The target is an NYN domain-containing protein from Sphingomonadales.

Target sequence: MSTAVVIDGAFFLRRFSNAFPNLDSDSAEDVALGVISMAAFHVSTRLHATPTWQGNVDGERYRPEETRELYRIFFYDCPPWTKRLHTPVGKRSIDFSRTPAARLRMAIHEKLHQTRKVAVRLGRLNDKLSPWRLKPTAVERWHRDGFAPTDDDFELDVIQKGVDMRLGLDVASMAYKRQVDQIVMVAADADFVPPAKLARREGIDVVLDPMSAHVAPDLLQHVDGVRNCRMQIGSPLTEPRP

Starting minibinder sequence: RKKSDFNEDQQKAVEELLEIFKKGEEQGLGTKELRNEVMNGSFSLIKKQPSDDLKLYMAIILSMFVAEAFS

Backbone model:
């Protein structure tokens, strides 16, 4: 009885502080611990399980009551943009390889590569087009007030390639080879509908962890259960009962 | 893998984790700050473990204390 955990890396990082309020999303070590803790949560938890800490502390007698082995954790992401660019208006040179965001993303991928049970799956960026896009708020301001854009009104809109295909291949491979009987998908986007359908057709139990985010309705129709990881003791930040 | 060595590390780590929860209970885990202190201490302890296998084991134990049941 084995479980694989497949993680939408960008989604996981956006939702990180919600699921792990006591970890630092700007620390590669803490992000890696969050990845491990996400997997531990899904392989150890049972319906109606009540944790007990009053058990015997003799190592032979105090064990997690888990019913599943962790097969592997797949972290699907893209490398950060690192190419030098010039800003659209002022033509200033920016070396994106030296930005804090790029350094952090690379450190996260490196730490995860060093983490046992984790397979990092990187797609590619489409770097053949100018990635500069005018922010929607700046478009509205320009239209309404006539103020010309400045460099601060632009953002990077980088197109990613290959992540969806790699995830689909990994899911298909696990399903065909019967390497697992459960896949936990850490995602909320409808782009995960095809791999979810594939796994279920092969008799794999598909559990979705949307990290308490809104889930695409189409995706909800194609999973066998929803379970949100939140690593906080009795948190009042958990949605109060309706 | 030598089960006795891993079991000793597991046993020590479990005892330390249980002590964090026990102290939190004695101080009344009813406040947000106390719960945060207990969670910060728990993650700090897990982070210090010498191997990823032991980190995973302790994260499983922590999950048993903080997991939400399916409804």
């Amino acid at each position: 009885m084995s479980t694989a955990v497949v993680i939408d890396g960008a989604f996981f990082l956006r939702r990180f502080s919600n699921a792990f309020p006591n970890l630092d999303s700007d620390s590669a070590e803490d992000v890696a611990l969050g990845v491990i803790s996400m997997a531990a949560f899904h392989v150890s938890t049972r319906l109606h399980a009540t944790p007990t800490w009053q058990g015997n502390v003799d190592g032979e007698r105090y064990r997690p009551e888990e019913t599943r082995e962790l097969y592997r954790i797949f972290f699907y992401d893209c490398p950060p943009w690192t190419k030098r660019l010039h800003t659209p208006v002022g033509k200033r040179s920016i070396d994106f390889s030296r930005t804090p965001a790029a350094r952090l993303r690379m450190a996260i991928h490196e730490k995860l590569h060093q983490t046992r049970k984790v397979a990092v799956r990187l797609g590619r960026l489409n770097d053949k087009l100018s990635p500069w896009r005018l922010k929607p708020t700046a478009v509205e301001r320009w239209h309404r007030d006539g103020f010309a854009p400045t460099d601060d009104d632009f953002e990077l809109d980088v197109i990613q390639k290959g992540v969806d295909m790699r995830l689909g291949l990994d899911v298909a491979s696990m399903a065909y080879k019967r390497q697992v009987d459960q896949i936990v998908m850490v995602a909320a986007d409808a782009d995960f509908v095809p791999p979810a359908k594939l796994a279920r057709r092969e008799g794999i139990d598909v559990v979705l962890d949307p990290m308490s985010a809104h889930v695409a309705p189409d995706l909800l129709q194609h999973v066998d259960g929803v379970r949100n990881c939140r690593m906080q003791i009795g948190s009042p930040l958990t949605e109060p009962r309706p | 893998r030598k089960k006795s060595d891993f079991n000793e590390d597991q046993q020590k780590a479990v005892e330390e984790l249980l002590e964090i929860f026990k102290k939190g209970e004695e101080q009344g885990l009813g406040t947000k700050e106390l719960r945060n202190e207990v969670m910060n201490g728990s993650f700090s302890l897990i982070k210090k473990q010498p191997s990823d296998d032991l980190k995973l084991y302790m994260a499983i134990i922590l999950s048993m204390f903080v997991a939400e049941a399916f409804s």

None of these binders has been made or assayed, so all structures and binding effects are predictions.

Round 1 makes E15→L and N40→A in the binder, and computed binding drops sharply. In the starting design, E15 on helix 1 rests against target V57, and N40 on helix 2 hydrogen-bonds to target N22. An alanine side chain cannot make that bond, which may contribute, but the variant has no reliable pose to inspect. The start remains the working design.

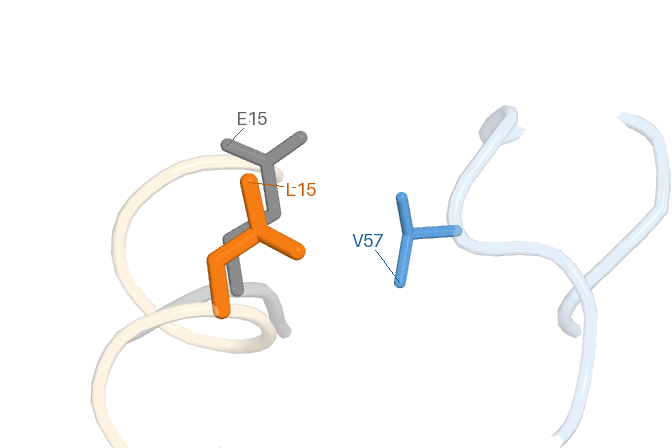
E15→L overlaid on the starting pose near target V57, with the old side chain gray, the new one orange and target residues blue. Dashes in these pictures mark polar contacts in a single prediction; the discussion ignores those that don't recur across predictions.

Round 2 combines E15→Y, A69→V and F70→N, and scores far below the working design. Only E15 has a steady partner beforehand, target V57; the other two sit at the end of helix 3. Replacing E15 is common to both rounds so far and may be costly, but no convincing complex forms and the mutations cannot be separated.

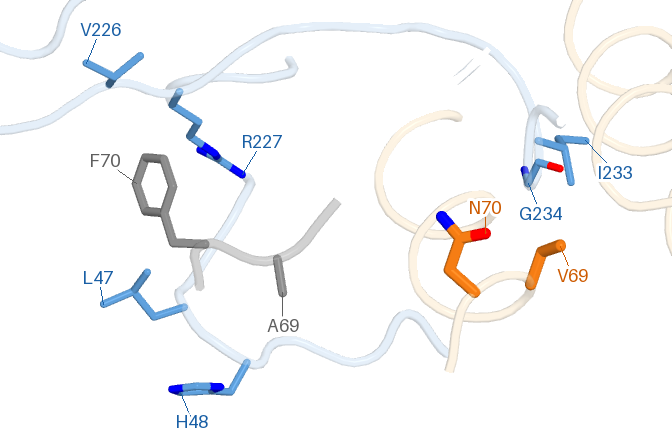
F70→N and A69→V overlaid on the starting pose near target L47, H48, I233 and G234.

Round 3, with E25→S, K47→E and F65→Y, is predicted to bind much more weakly. Binder E25 and F65 both lean on target W53, while K47 on helix 2 forms a salt bridge with target D30, next to E29. Glutamate there would face two acids, so repulsion is plausible, although the variant's placement is too uncertain to confirm it.

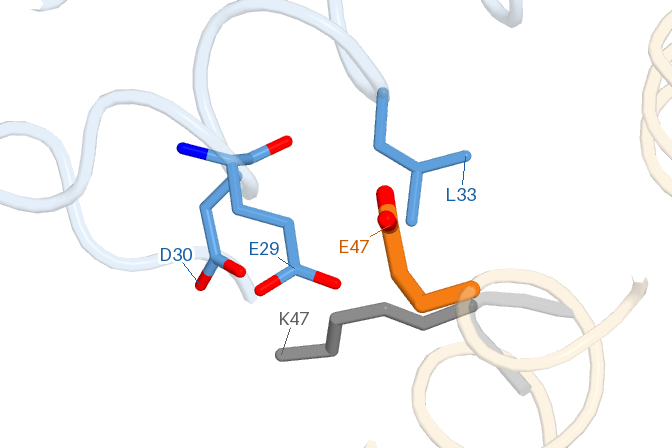
K47→E overlaid on the starting pose near target E29, D30 and L33.

Round 4 pairs F43→Y with I61→M and gives a poorer predicted binder. On helix 2, Y43 keeps the phenylalanine's contacts with target L23, L33 and M231 but leaves N22. On helix 3, M61 loses the isoleucine's packing against target P64. The binder shifts, and helix 1 gives up contacts with target W53 and I233. Either mutation could be responsible.

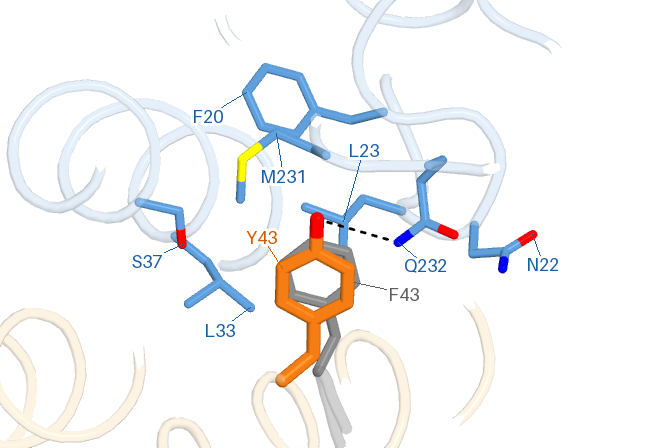
F43→Y among target N22, L23, L33 and M231.

Round 5 introduces N40→R and L62→Y, which together are expected to hurt badly. The first replaces a hydrogen-bond partner of target N22 with a long, charged side chain. The second puts a bulky ring where leucine meets target M231. Crowding at either site is possible, but there is no dependable pose to show it.

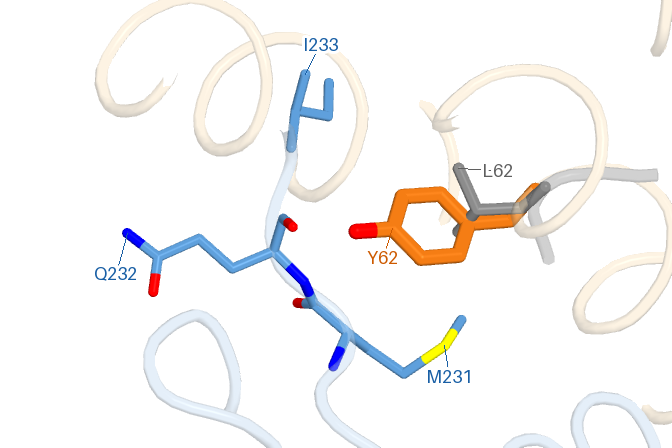
L62→Y overlaid on the starting pose near target M231, Q232 and I233.

Round 6 pairs F43→Y with F65→L and is predicted to bind more tightly. Y43 stays against target N22, L23 and L33 but leaves M231. On helix 3, the smaller L65 keeps target W53 and releases P51. The binder shifts: S63 gains a hydrogen bond to target S44 and packing against M231, while helix 1 loses contacts with target W53 and Y62. Since Y43 also appears in round 4, the leucine may be what lets helix 3 settle differently, though it is not tested alone. Both mutations enter the working design.

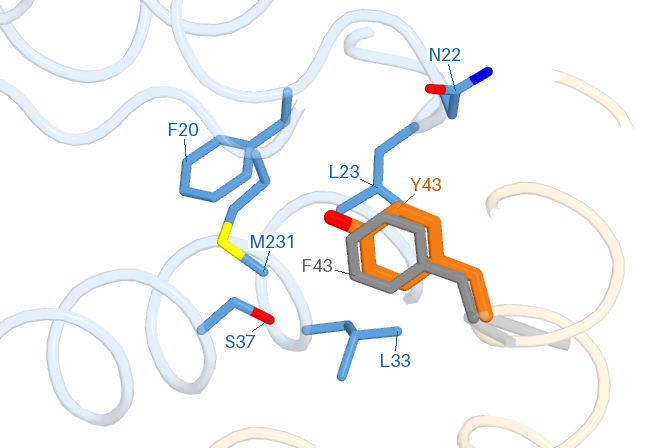
F43→Y with target F20, N22, L23, L33 and M231.

Round 7 makes Y43→F and S44→R on binder helix 2, and computed binding falls steeply. Y43 lies against target N22, L23 and L33, whereas binder S44 has no steady partner. Phenylalanine already fits that patch in the start, so the arginine is the likelier problem, but the variant cannot be placed with confidence.

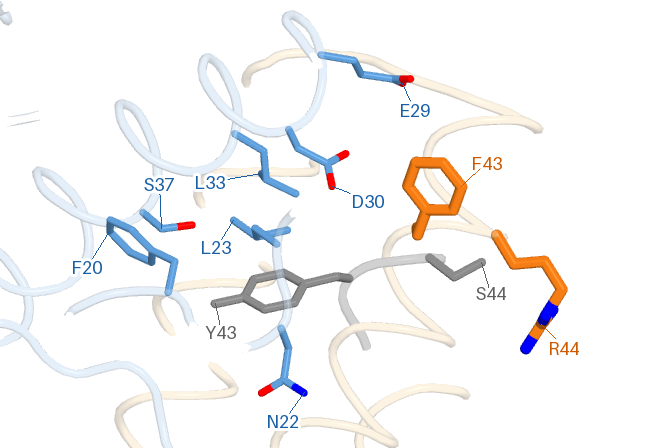
Y43→F and S44→R overlaid on the working pose near target L23, E29, D30 and L33.

Round 8, with K2→H and D52→H, yields a far poorer predicted binder. K2 lies in the N-terminal loop without a stable contact. D52 on helix 3 sits against target T115 and R116 and hydrogen-bonds to the R116 backbone. No trustworthy pose emerges, and the old contacts do not settle the cause.

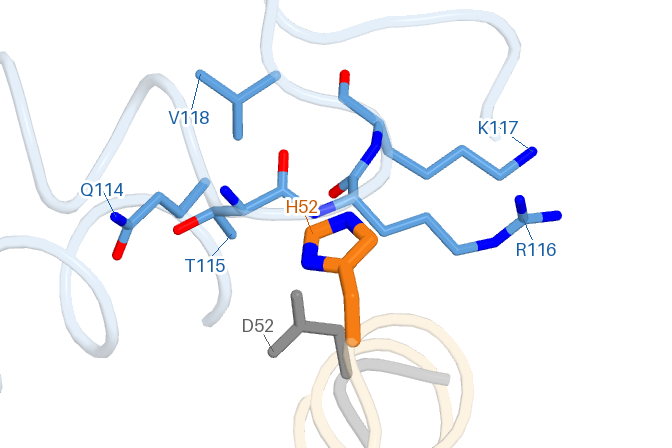
D52→H overlaid on the working pose near target Q114, T115 and R116.

Round 9 brings in K3→S, S63→Y and F70→N, and scores far below the working design. Position 3 has no steady contact either way. Y63 trades the serine's hydrogen bond to target S44 for one to R227 and spreads across target F41, S44 and M231. N70 loses the phenylalanine's contact with target G234. The binder shifts, separating L56 from target L70 and M64 from target S44, which suggests that the large ring pries helix 3 out of place.

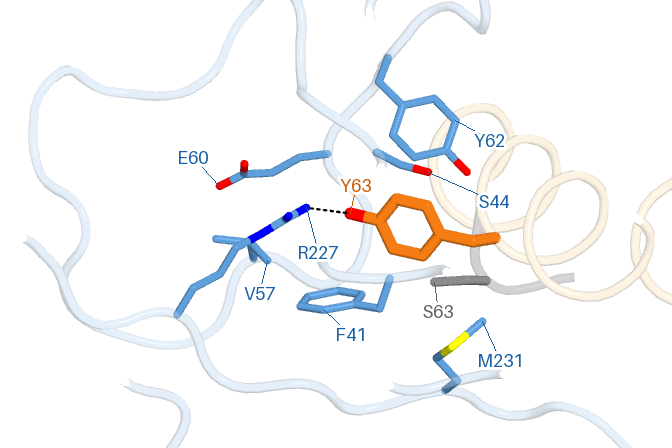
S63→Y among target F41, S44, R227 and M231.

Round 10 combines K3→F, Y43→F and M64→E, and is predicted to bind far more weakly. Besides altering a loop position and the ring beside target L23, it puts a charge where M64 on helix 3 nestles against target S44 and Y62. Partly burying a carboxylate could be costly, though no reliable pose backs this up.

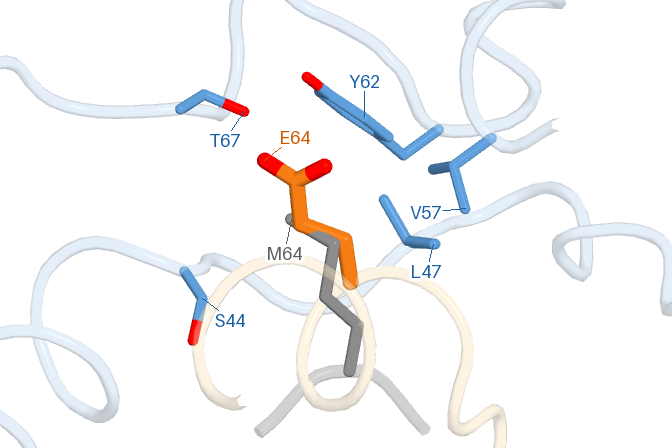
M64→E overlaid on the working pose near target S44, L47 and Y62.

Round 11 combines R1→M, Y43→F and F70→N, and computed binding goes up. Position 1 has no steady partner before or after, and F43 keeps the tyrosine's contacts with target N22, L23 and L33. The clearest change is at binder position 70, where packing against target G234 gives way to hydrogen bonds with the backbone of Q232 and G234. An amide suits exposed loop backbone and may explain the gain, although N70 does not rescue rounds 2 or 9. All three mutations are carried forward.

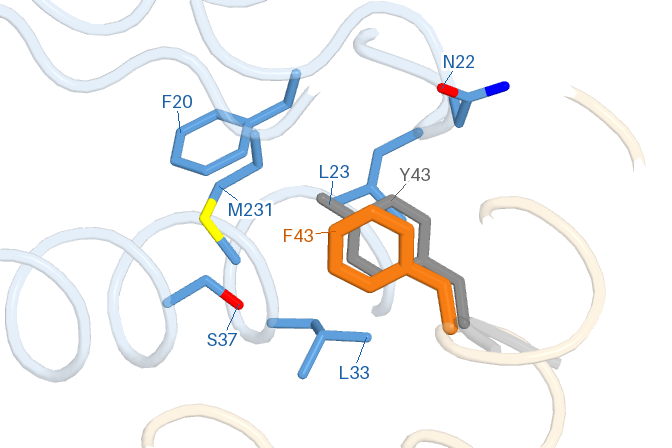
Y43→F among target N22, L23, L33 and M231.

Round 12 makes L34→V, G41→A and M64→Q, leaving computed binding about the same. Neither helix 2 position engages the target steadily. Q64 keeps target Y62, exchanges S44 for W53 and hydrogen-bonds to the target R63 backbone. A neutral polar group thus seems acceptable here, consistent with charge being a problem in round 10. The working design is unchanged.

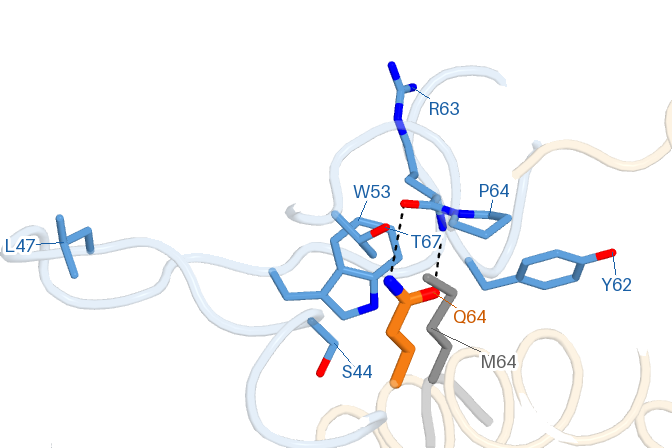
M64→Q among target S44, W53, Y62 and R63.

Round 13, with R35→Q, K47→A and P50→K, scores level with the working design and is not kept. Q35 on helix 2 holds target I233 but loses G234 and S235. A47 gives up the salt bridge to target D30 and only grazes L33, while loop position 50 remains without a partner. The bridge appears dispensable, so any harm from glutamate in round 3 more likely reflects repulsion.

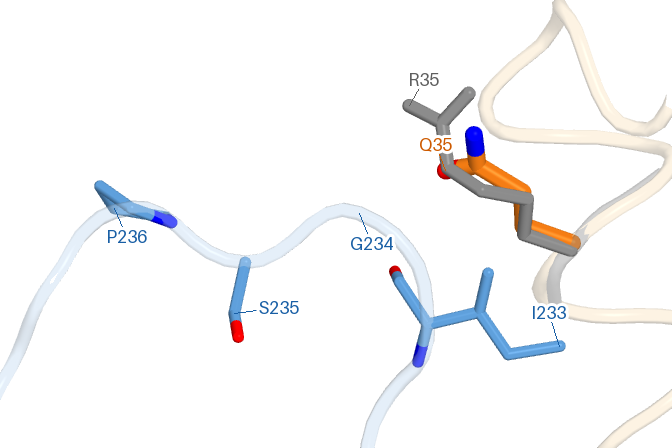
R35→Q beside target I233, G234, S235 and P236.

Round 14 introduces K47→R and D52→H, which together are expected neither to help nor to hurt. R47 preserves the salt bridge to target D30. H52 still lies against target T115 and R116, with its hydrogen bond moved from the R116 backbone to that of Q114. Histidine fits in this setting, so round 8 cannot simply be blamed on it. Neither mutation is retained.

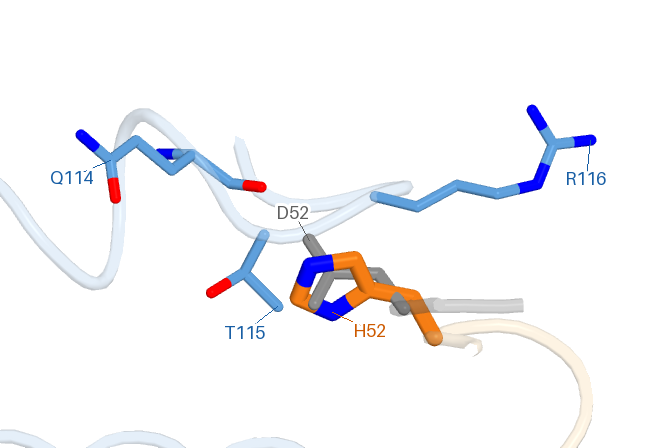
D52→H beside target Q114, T115 and R116.

Round 15 pairs F43→L with L56→M and is predicted to bind about as tightly as the working design, which stays in place. L43 keeps target N22 and L23 but no longer reaches L33. On helix 3, M56 covers target I36, A40 and L70 just as leucine does. Both sites seem to accept another hydrophobic shape.

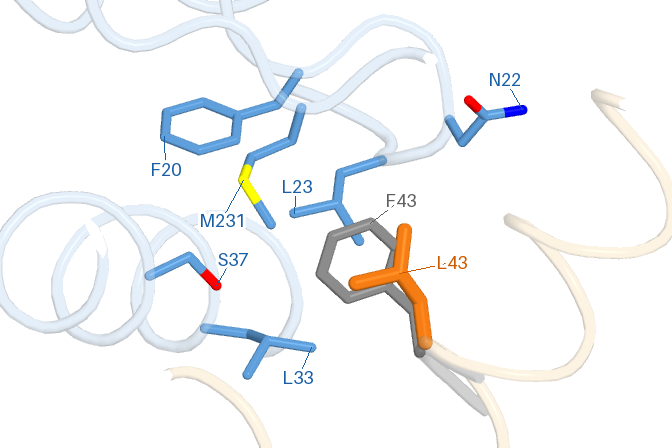
F43→L among target N22, L23 and L33.

The best design overall comes from round 11. It differs from the start by R1→M, F65→L and F70→N, and is a far better predicted binder, with a confidently modelled interface.

Final sequence: MKKSDFNEDQQKAVEELLEIFKKGEEQGLGTKELRNEVMNGSFSLIKKQPSDDLKLYMAIILSMLVAEANS

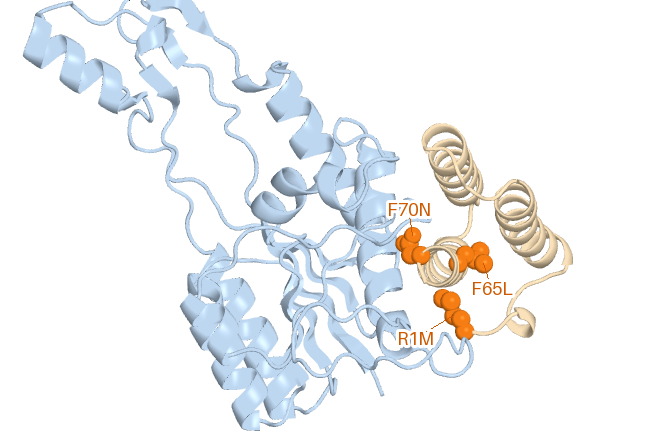
The final complex, with the target pale blue, the binder pale orange and the side chains that differ from the start as orange spheres.

The predictions favor an interface carried by binder helices 2 and 3. Its core is hydrophobic: phenylalanine or leucine at 43 against target L23, leucine or methionine at 56 against target I36, A40 and L70, and I60 against target A40 and V43. Binder F21, V38, M39 and L62 cover target M231 and I233. At binder position 65, leucine appears preferable to a ring.

Around that core, the favored models pair binder N36 and N40 with target N22, binder D52 and D53 with target R116, a small S63 with target S44, and N70 with the backbone of target Q232 and G234. They argue against acids at binder positions 47 and 64, large rings at 62 and 63, arginine at 44, and replacing N40 or E15. Every round changes several residues, so each of these preferences remains an inference.